The binder covered a patch of strands and loops on a NUMOD4 domain-containing protein from Clostridium botulinum. The strands presented aromatic and aliphatic side chains among charged ones, while the loops added asparagines, basic residues and a phenylalanine.

Target sequence: MNEIWKEIDGFRNIYYISNLGRVLSFKKIKNGKVMQGTIDKDGYMQVGLTNKKGKKFKKKIHRLVTKVFIPNPNNLPQVNHIDGNKLNNNINNL

Starting nanobody (VHH) sequence: DVQLQASGGGSVQAGGSLRLSCVASQNISIFKYIGWYRQVPGSQRERVALIWSGGELYAGSVEGRFTISRDNAKNSIYLQMNNLKPEDSAVYYCRATGSSSYWGQGTQVTVSS

Backbone model:
């Protein structure tokens, strides 16, 4: 599966999300760096993002992947990990 | 010591298309990152598209409308711009990055409503 990158809404020219669940940052490095992220209290992978105004957000990677790559016509409140592994945010597992 | 020559800009009506070209004085296969950037007066230069061995990416405002490509045989880098909008008006610069970073001179794109 080829990796596809799309810009994250609200972070123009700074952050991109891939269909493999990776987040690319141009915040500190001109050519970009893949962020490692952290695990929240419920076991989900998250990343800290900073917008142009310096405001900080925590974003769940599985929600970023599904928002960008999967149509969700019913606006469901949660996303399921098919293999039960909350760290596997490949689009094929969501 | 690497020269990048950008061309293909011009004036077009909204909804139109343009193809930007950038010709390098050296074999473009030596560059890790190849991209197109744009700048309007009074703003910072912004990344429009980037291509490298790991894939390609686009600014959200151009996603689905612009396509970056390269032709190693012609030492050329392209940006196909479809469904152009007035907010795409800017000077467009090509950039190539290897051990050093090199910029083209820029080509003006003007989109009329």
């Amino acid at each position: 599966m080829n990796e596809i990158w799309k810009e994250i809404d609200g972070f123009r020219n700074i952050y991109y999300i891939s269909n493999l669940g990776r987040v690319l940052s141009f915040k500190k490095i001109k050519n970009g760096k893949v962020m490692q992220g952290t695990i929240d209290k419920d076991g989900y992978m998250q990343v800290g993002l900073t917008n142009k105004k310096g405001k900080k957000f925590k974003k769940k990677i599985h929600r970023l992947v599904t928002k960008v790559f999967i149509p969700n016509p019913n606006n469901l409140p949660q996303v399921n990990h098919i293999d039960g592994n909350k760290l596997n945010n490949n689009i094929n597992n969501l | 010591d690497v020269q990048l020559q950008a061309s293909g800009g011009g004036s077009v009506q909204a909804g139109g298309s343009l193809r930007l070209s950038c010709v390098a004085s050296q074999n473009i296969s030596i560059f890790k990152y190849i991209g197109w950037y744009r700048q309007v007066p009074g703003s910072q230069r912004e990344r429009v598209a980037l291509i490298w061995s790991g894939g390609e990416l686009y600014a959200g405002s151009v996603e689905g409308r612009f396509t970056i490509s390269r032709d190693n045989a012609k030492n050329s880098i392209y940006l196909q711009m479809n469904n152009l909008k007035p907010e795409d008006s800017a000077v467009y610069y090509c950039r190539a990055t290897g051990s050093s970073s090199y910029w083209g001179q820029g080509t003006q794109v003007t989109v009329s409503s």

Residues are numbered sequentially along each chain, not by an antibody scheme. All structures and outcomes were computed from predicted interfaces, and none was measured.

At the start, the binder's CDR2 supplied hydrophobic contacts: Leu50 lay against target Phe26, Trp52 against target Trp5, and Leu57 against target Tyr16 and Phe26. Tyr33 of CDR1 rested on target Asn31. In the framework, Glu46 formed a salt bridge with target Arg12, while Arg47 and Gly60 hydrogen-bonded to target Asn13 and Glu7, respectively.

## Mutant 1: Y33V and T97H

Together, Y33V in CDR1 and T97H in CDR3 were predicted to be strongly deleterious. Tyr33 had packed against target Asn31, which Thr97 only grazed. The mutant could not be placed reliably on the target, and neither mutation could be blamed individually.

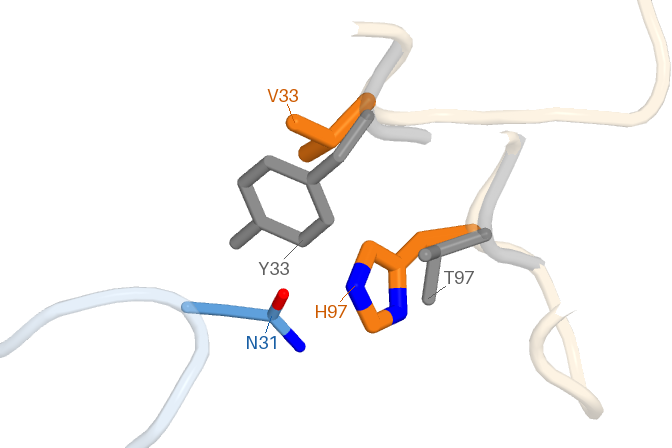
Y33V and T97H laid onto the earlier design's pose near target Asn31, with old side chains gray, new ones orange and the target blue. Here and below, any dashes link polar atoms that lie close in one sampled model; the text counts only contacts that most of the models share.

## Mutant 2: Y58W

Y58W in CDR2 was less likely to bind than the starting design, by the model. Tyr58 had only brushed target Glu7 and Tyr16, and the mutant's position on the target was uncertain. Such light contacts did not explain the loss.

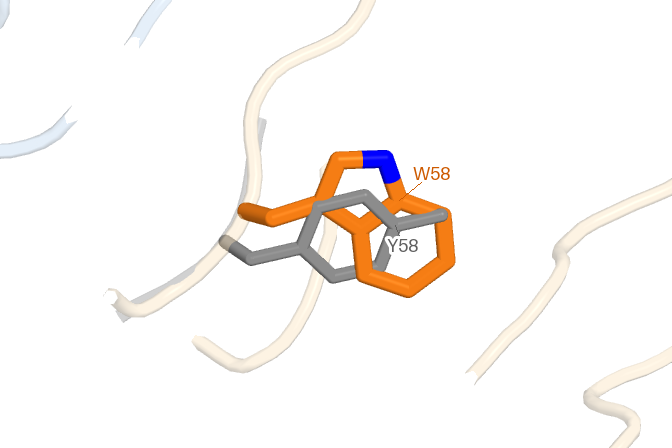
Y58W, with no target residue close enough to be drawn.

## Mutant 3: L57V and T97N

With L57V and T97N, predicted affinity was higher, and this became the best design so far. Val57 kept leucine's contacts with target Tyr16 and Phe26 and added Trp5, while the Asn97 amide turned a glancing contact with target Asn31 into a hydrogen bond. Binder Trp52 also reached target Val34, and binder Arg47 and Gly54 gained hydrogen bonds. The two mutations' contributions could not be separated.

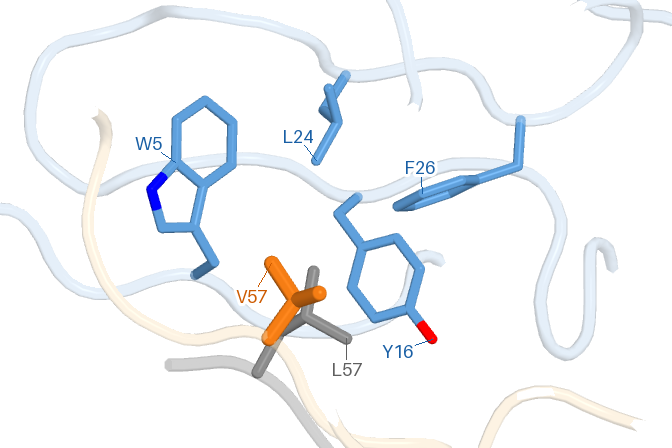
L57V with target Trp5, Tyr16, Leu24 and Phe26.

## Mutant 4: G55S

G55S in CDR2 was predicted to be beneficial and was carried forward. Glycine had made no steady contact, and serine only skimmed target Glu3 and Trp5. However, binder Trp52 left target Trp5, packed against Phe26 and hydrogen-bonded to the Asn31 backbone, while the bonds just gained by binder Arg47 and Gly54 disappeared. Serine, being less flexible than glycine, may have acted through the shape of the loop.

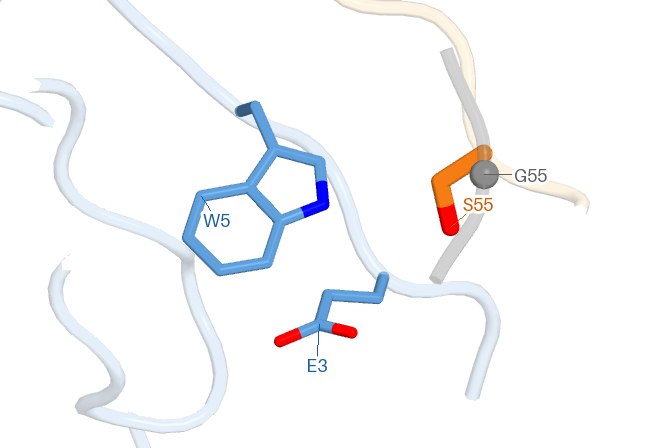
G55S with target Glu3 and Trp5.

## Mutant 5: W52Y

By the score, W52Y was inferior to the best design so far. Trp52 had spanned target Leu24, Phe26, Gly32 and Val34 and bonded to the Asn31 backbone, whereas tyrosine retained only Leu24. A single ring was probably too small to bridge strand and loop.

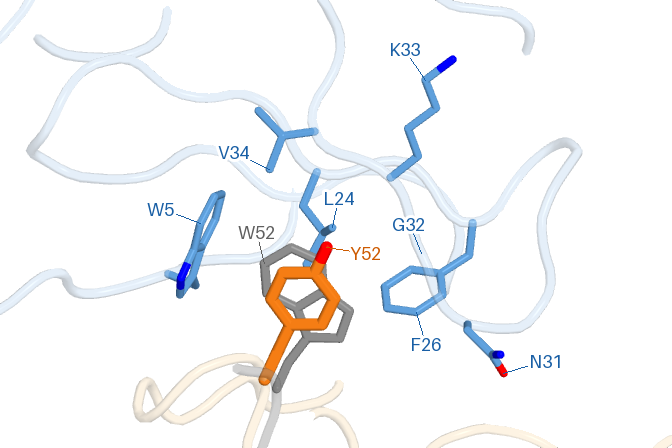
W52Y with target residues including Leu24, Phe26, Asn31 and Val34.

## Mutant 6: E56T

E56T in CDR2 was predicted to be neutral. Glutamate and threonine both lay at the fringe of target Trp5, suggesting that the negative charge contributed little. Binder Trp52 lost its contact with target Phe26 at no evident cost.

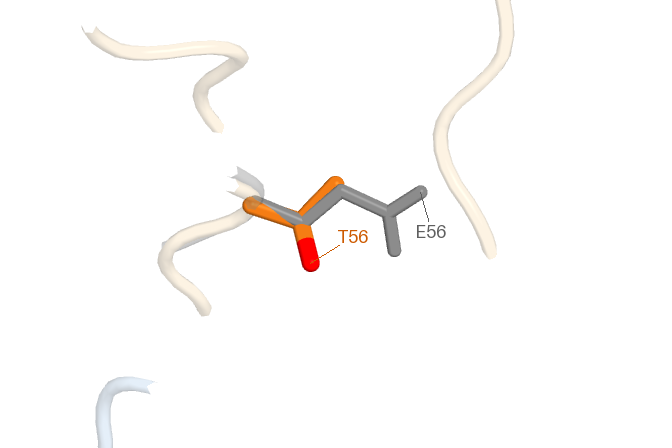
E56T, with no target residue near enough to show.

## Mutant 7: E56Y

Predicted affinity was about the same with E56Y. The ring, like glutamate, hardly reached target Trp5, so this position appeared too peripheral to profit from an aromatic side chain. Glu56 was retained.

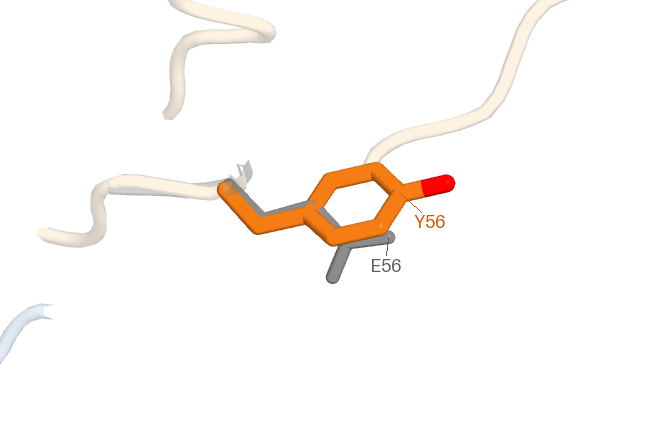
E56Y, with no target residue within drawing range.

## Mutant 8: Y33A

The Y33A mutant was about as likely to bind as the best design so far, by the model. Alanine gave up the packing against target Asn31, and binder Arg95 lost its hydrogen bond to that residue. The ring therefore seemed dispensable in this background, although the mutation was not adopted.

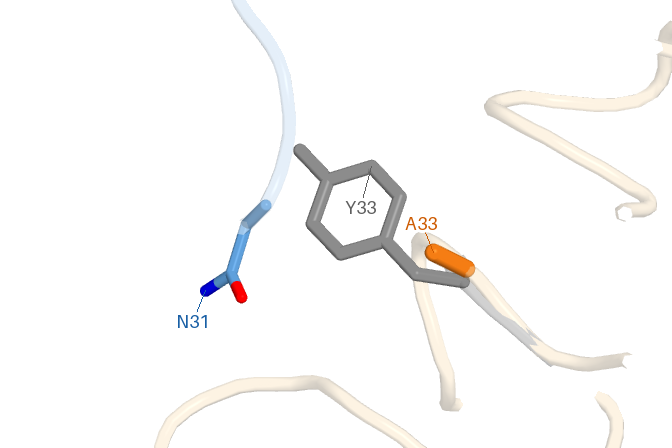
Y33A with target Asn31.

## Mutant 9: L50V

L50V was equivalent by the score and was not kept. The shorter side chain lost leucine's contact with target Phe26, and the salt bridge to target Arg12 also went. New contacts may have compensated, including binder Val57 on target Phe26 and a backbone hydrogen bond from binder Tyr58 to target Tyr16.

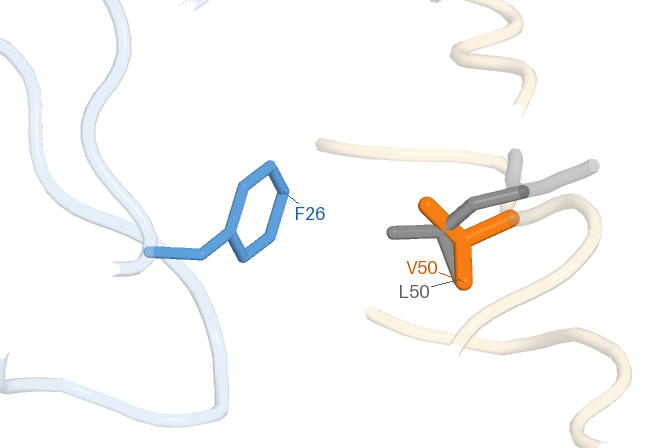
L50V with target Phe26.

## Mutant 10: V57A

Predicted affinity was far lower with V57A. Valine had sat against the rings of target Trp5 and Tyr16, and with alanine no dependable binding arrangement emerged. A lone methyl group probably covered too little of this hydrophobic surface.

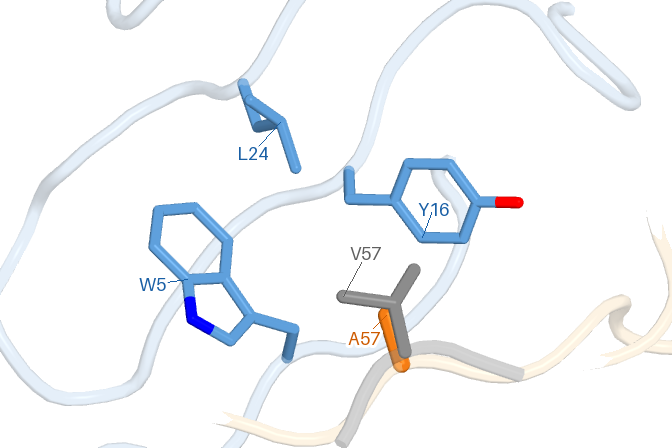
V57A with target Trp5, Tyr16 and Leu24.

## Mutant 11: N97T

The reversion N97T was predicted to be neutral. The hydrogen bond to target Asn31 gave way to a faint contact, and binder Arg95 came near the similarly charged target Lys30. That bond alone thus appeared to be worth little.

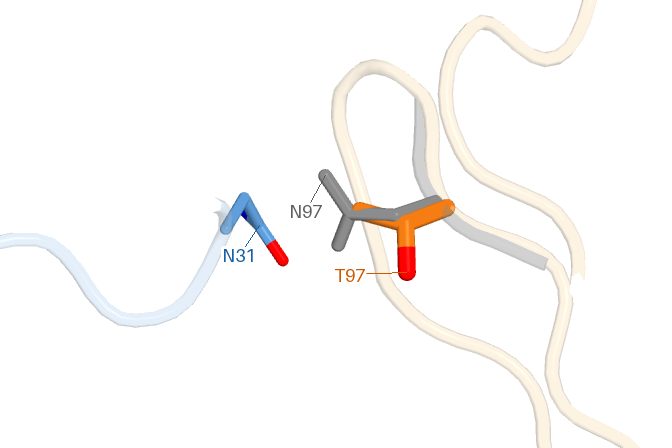
N97T with target Asn31.

## Mutant 12: S55M

By the model, S55M made the design less likely to bind. Methionine packed against target Glu3 and Trp5, which serine had only skimmed, but binder Trp52 lost target Phe26. Neutral mutants had lost that contact too, so the contacts left this outcome unexplained.

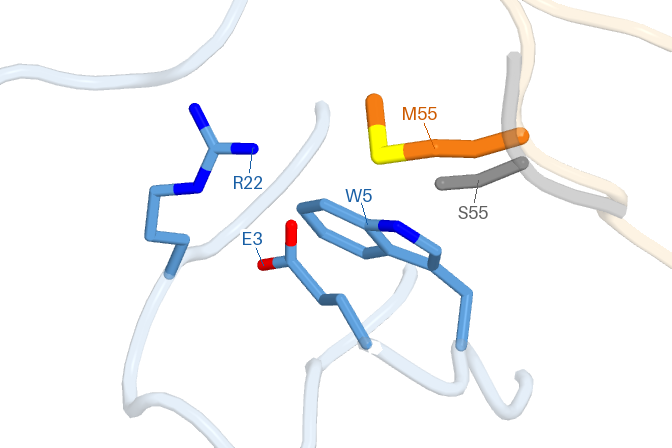
S55M with target Glu3, Trp5 and Arg22.

## Mutant 13: N97L

N97L was predicted to be deleterious. Leucine pressed against target Asn31, where asparagine had formed a hydrogen bond. Because threonine had been tolerated without that bond, the likelier cause was a bulky nonpolar group beside a polar amide.

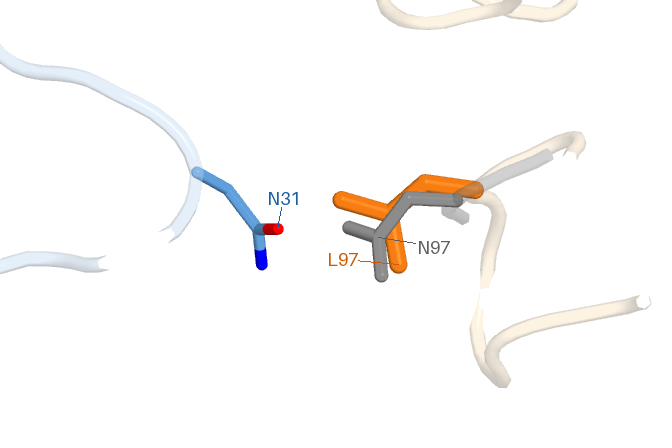
N97L with target Asn31.

## Mutant 14: V57L

The reversion V57L left predicted affinity essentially unchanged. Leucine added target Leu24 and Phe26 to valine's Trp5 and Tyr16, while binder Trp52 lost target Phe26 and Gly32. Each mutation of mutant 3 had now been reversed without clear cost in the Ser55 background, so neither could claim that earlier gain.

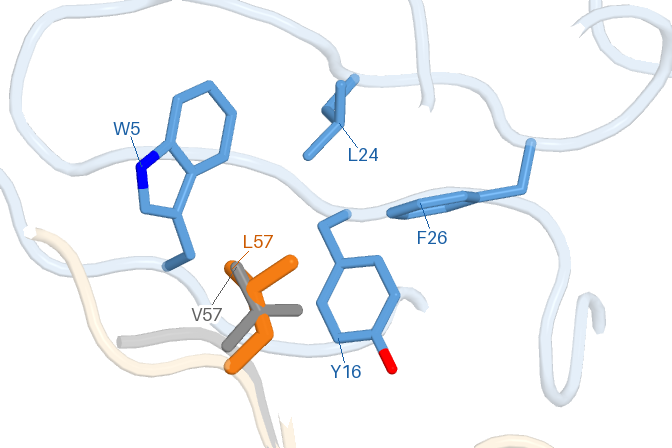
V57L with target Trp5, Tyr16, Leu24 and Phe26.

## Mutant 15: V57I

V57I was level with the best design so far by the score, and valine stayed. Isoleucine kept target Trp5 and Tyr16 and added Leu24, while binder Trp52 again lost target Phe26 and Gly32. A branched aliphatic residue of at least valine's size seemed sufficient.

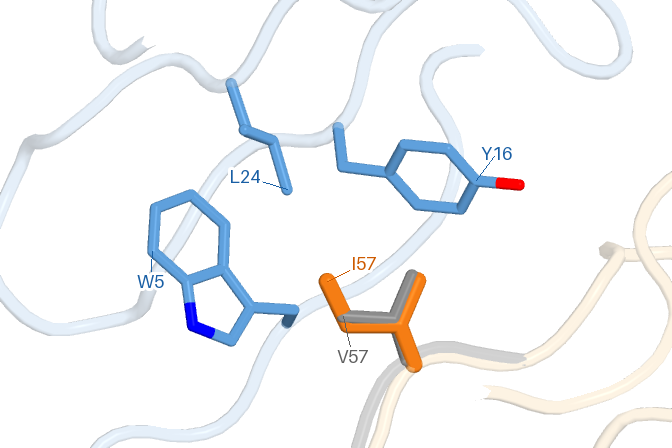
V57I with target Trp5, Tyr16 and Leu24.

## Mutant 16: N97S

N97S was superior by the score and joined Ser55 and Val57 in the best design so far. Serine preserved the hydrogen bond to target Asn31, and binder Arg95 and Trp103 now packed against target Lys30, although binder Trp52 lost target Gly32. The smaller polar side chain may have let this target loop settle closer to CDR3.

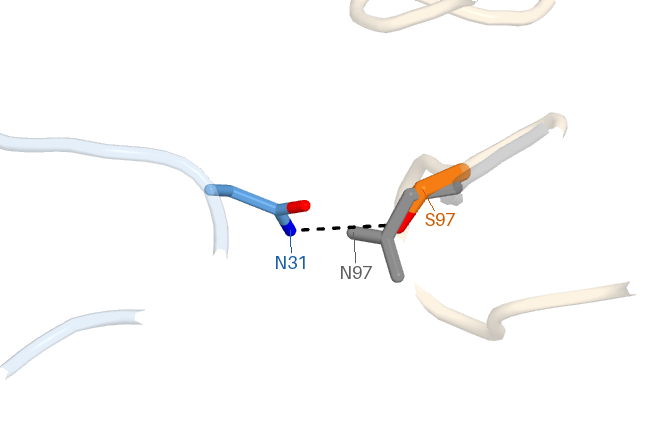
N97S with target Asn31.

## Mutant 17: W52Y and V57L

Combining W52Y with V57L lowered predicted affinity. Tyr52 kept target Leu24 but lost Val34 and the bond to the Asn31 backbone, while Leu57 added target Phe26 to Trp5 and Tyr16. The earlier single mutants pointed to W52Y as the probable cause.

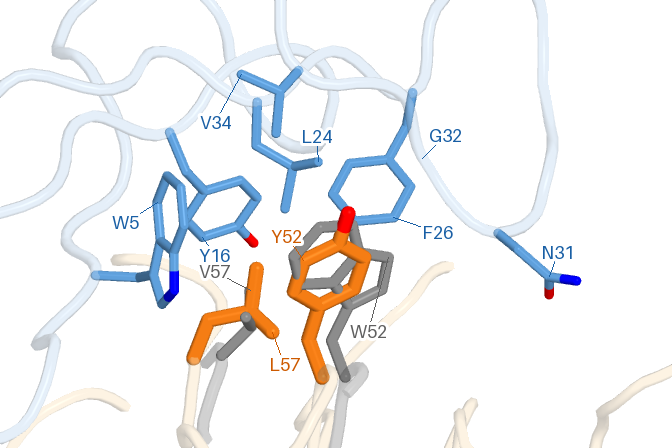
W52Y and V57L with target residues including Trp5, Tyr16, Leu24 and Val34.

## Mutant 18: W52F

The W52F mutant was less likely to bind, by the model. Phenylalanine lay against target Trp5 and Leu24 but lost Val34 and, having no side-chain donor, the bond to Asn31. Binder Glu46 and Trp103 also lost target Arg12 and Lys30, respectively. New contacts elsewhere in CDR2 apparently did not compensate.

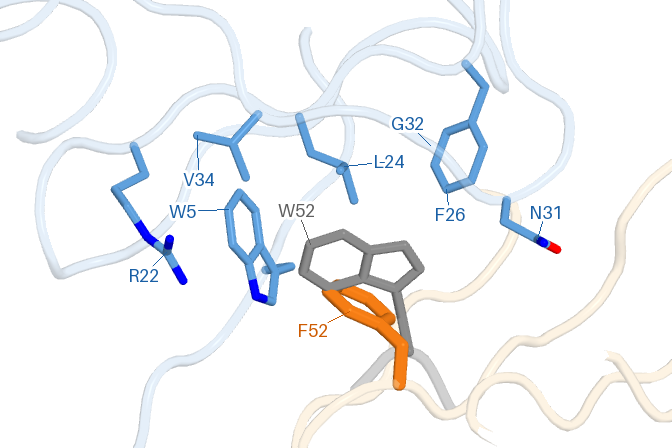
W52F with target residues including Trp5, Leu24, Asn31 and Val34.

## Mutant 19: Y33Q and W52F

Y33Q with W52F was predicted to be deleterious. Gln33 packed against target Asn31, as tyrosine had, and also bonded to its backbone. Phe52, however, retained only target Leu24, and the packing on target Lys30 vanished. Reaching that backbone from another position did not seem to replace the tryptophan.

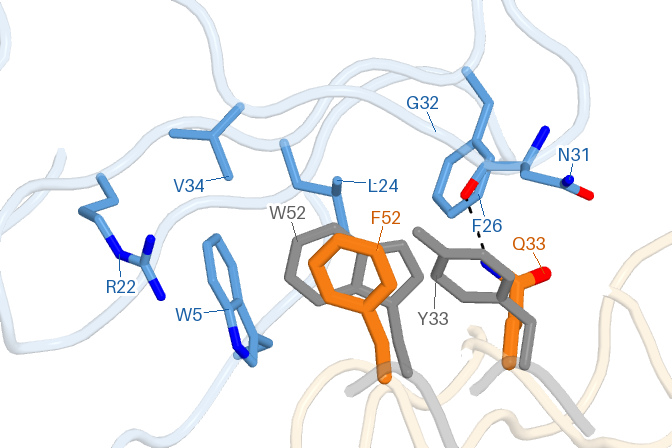
Y33Q and W52F with target residues including Leu24, Asn31 and Val34.

## The final design and the target's preferences

The best design overall was mutant 16, which carried G55S, L57V and T97S relative to the start. Its predicted affinity was far higher than that of the starting design, and its interface was modelled with confidence.

Final sequence: DVQLQASGGGSVQAGGSLRLSCVASQNISIFKYIGWYRQVPGSQRERVALIWSGSEVYAGSVEGRFTISRDNAKNSIYLQMNNLKPEDSAVYYCRASGSSSYWGQGTQVTVSS

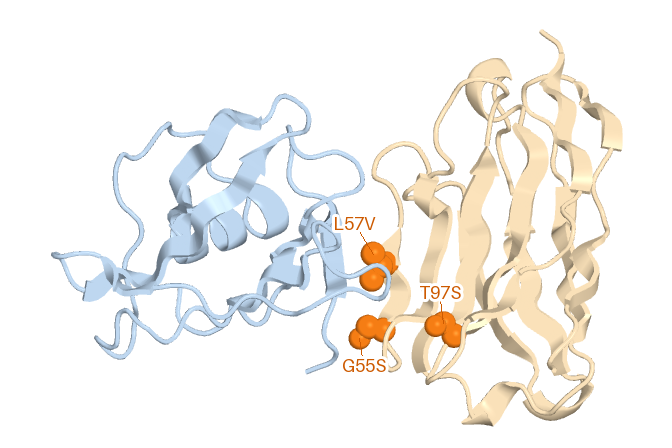
The final complex, with the target pale blue, the binder pale orange and side chains that differ from the start as orange spheres.

The predictions favored an interface carried by binder positions 52 and 57. Tryptophan was preferred at 52, where it covered target Leu24 and Val34 while bonding to the Asn31 backbone. Valine, leucine or isoleucine suited 57, against target Trp5 and Tyr16. Serine was the best residue tried both at 55 and at 97, which faced target Asn31. Binder positions 33, 50 and 56 tolerated the single mutations tested. Framework residues Glu46, Arg47 and Glu63 engaged target Arg12, Asn13 and Lys6, respectively, but were never varied.

The predictions disfavored smaller aromatics at binder position 52, alanine at 57, methionine at 55, leucine at 97, tryptophan at 58, and Val33 paired with His97. Overall, they favored hydrophobic cover for the target's strands and a small polar side chain beside its Asn31 loop.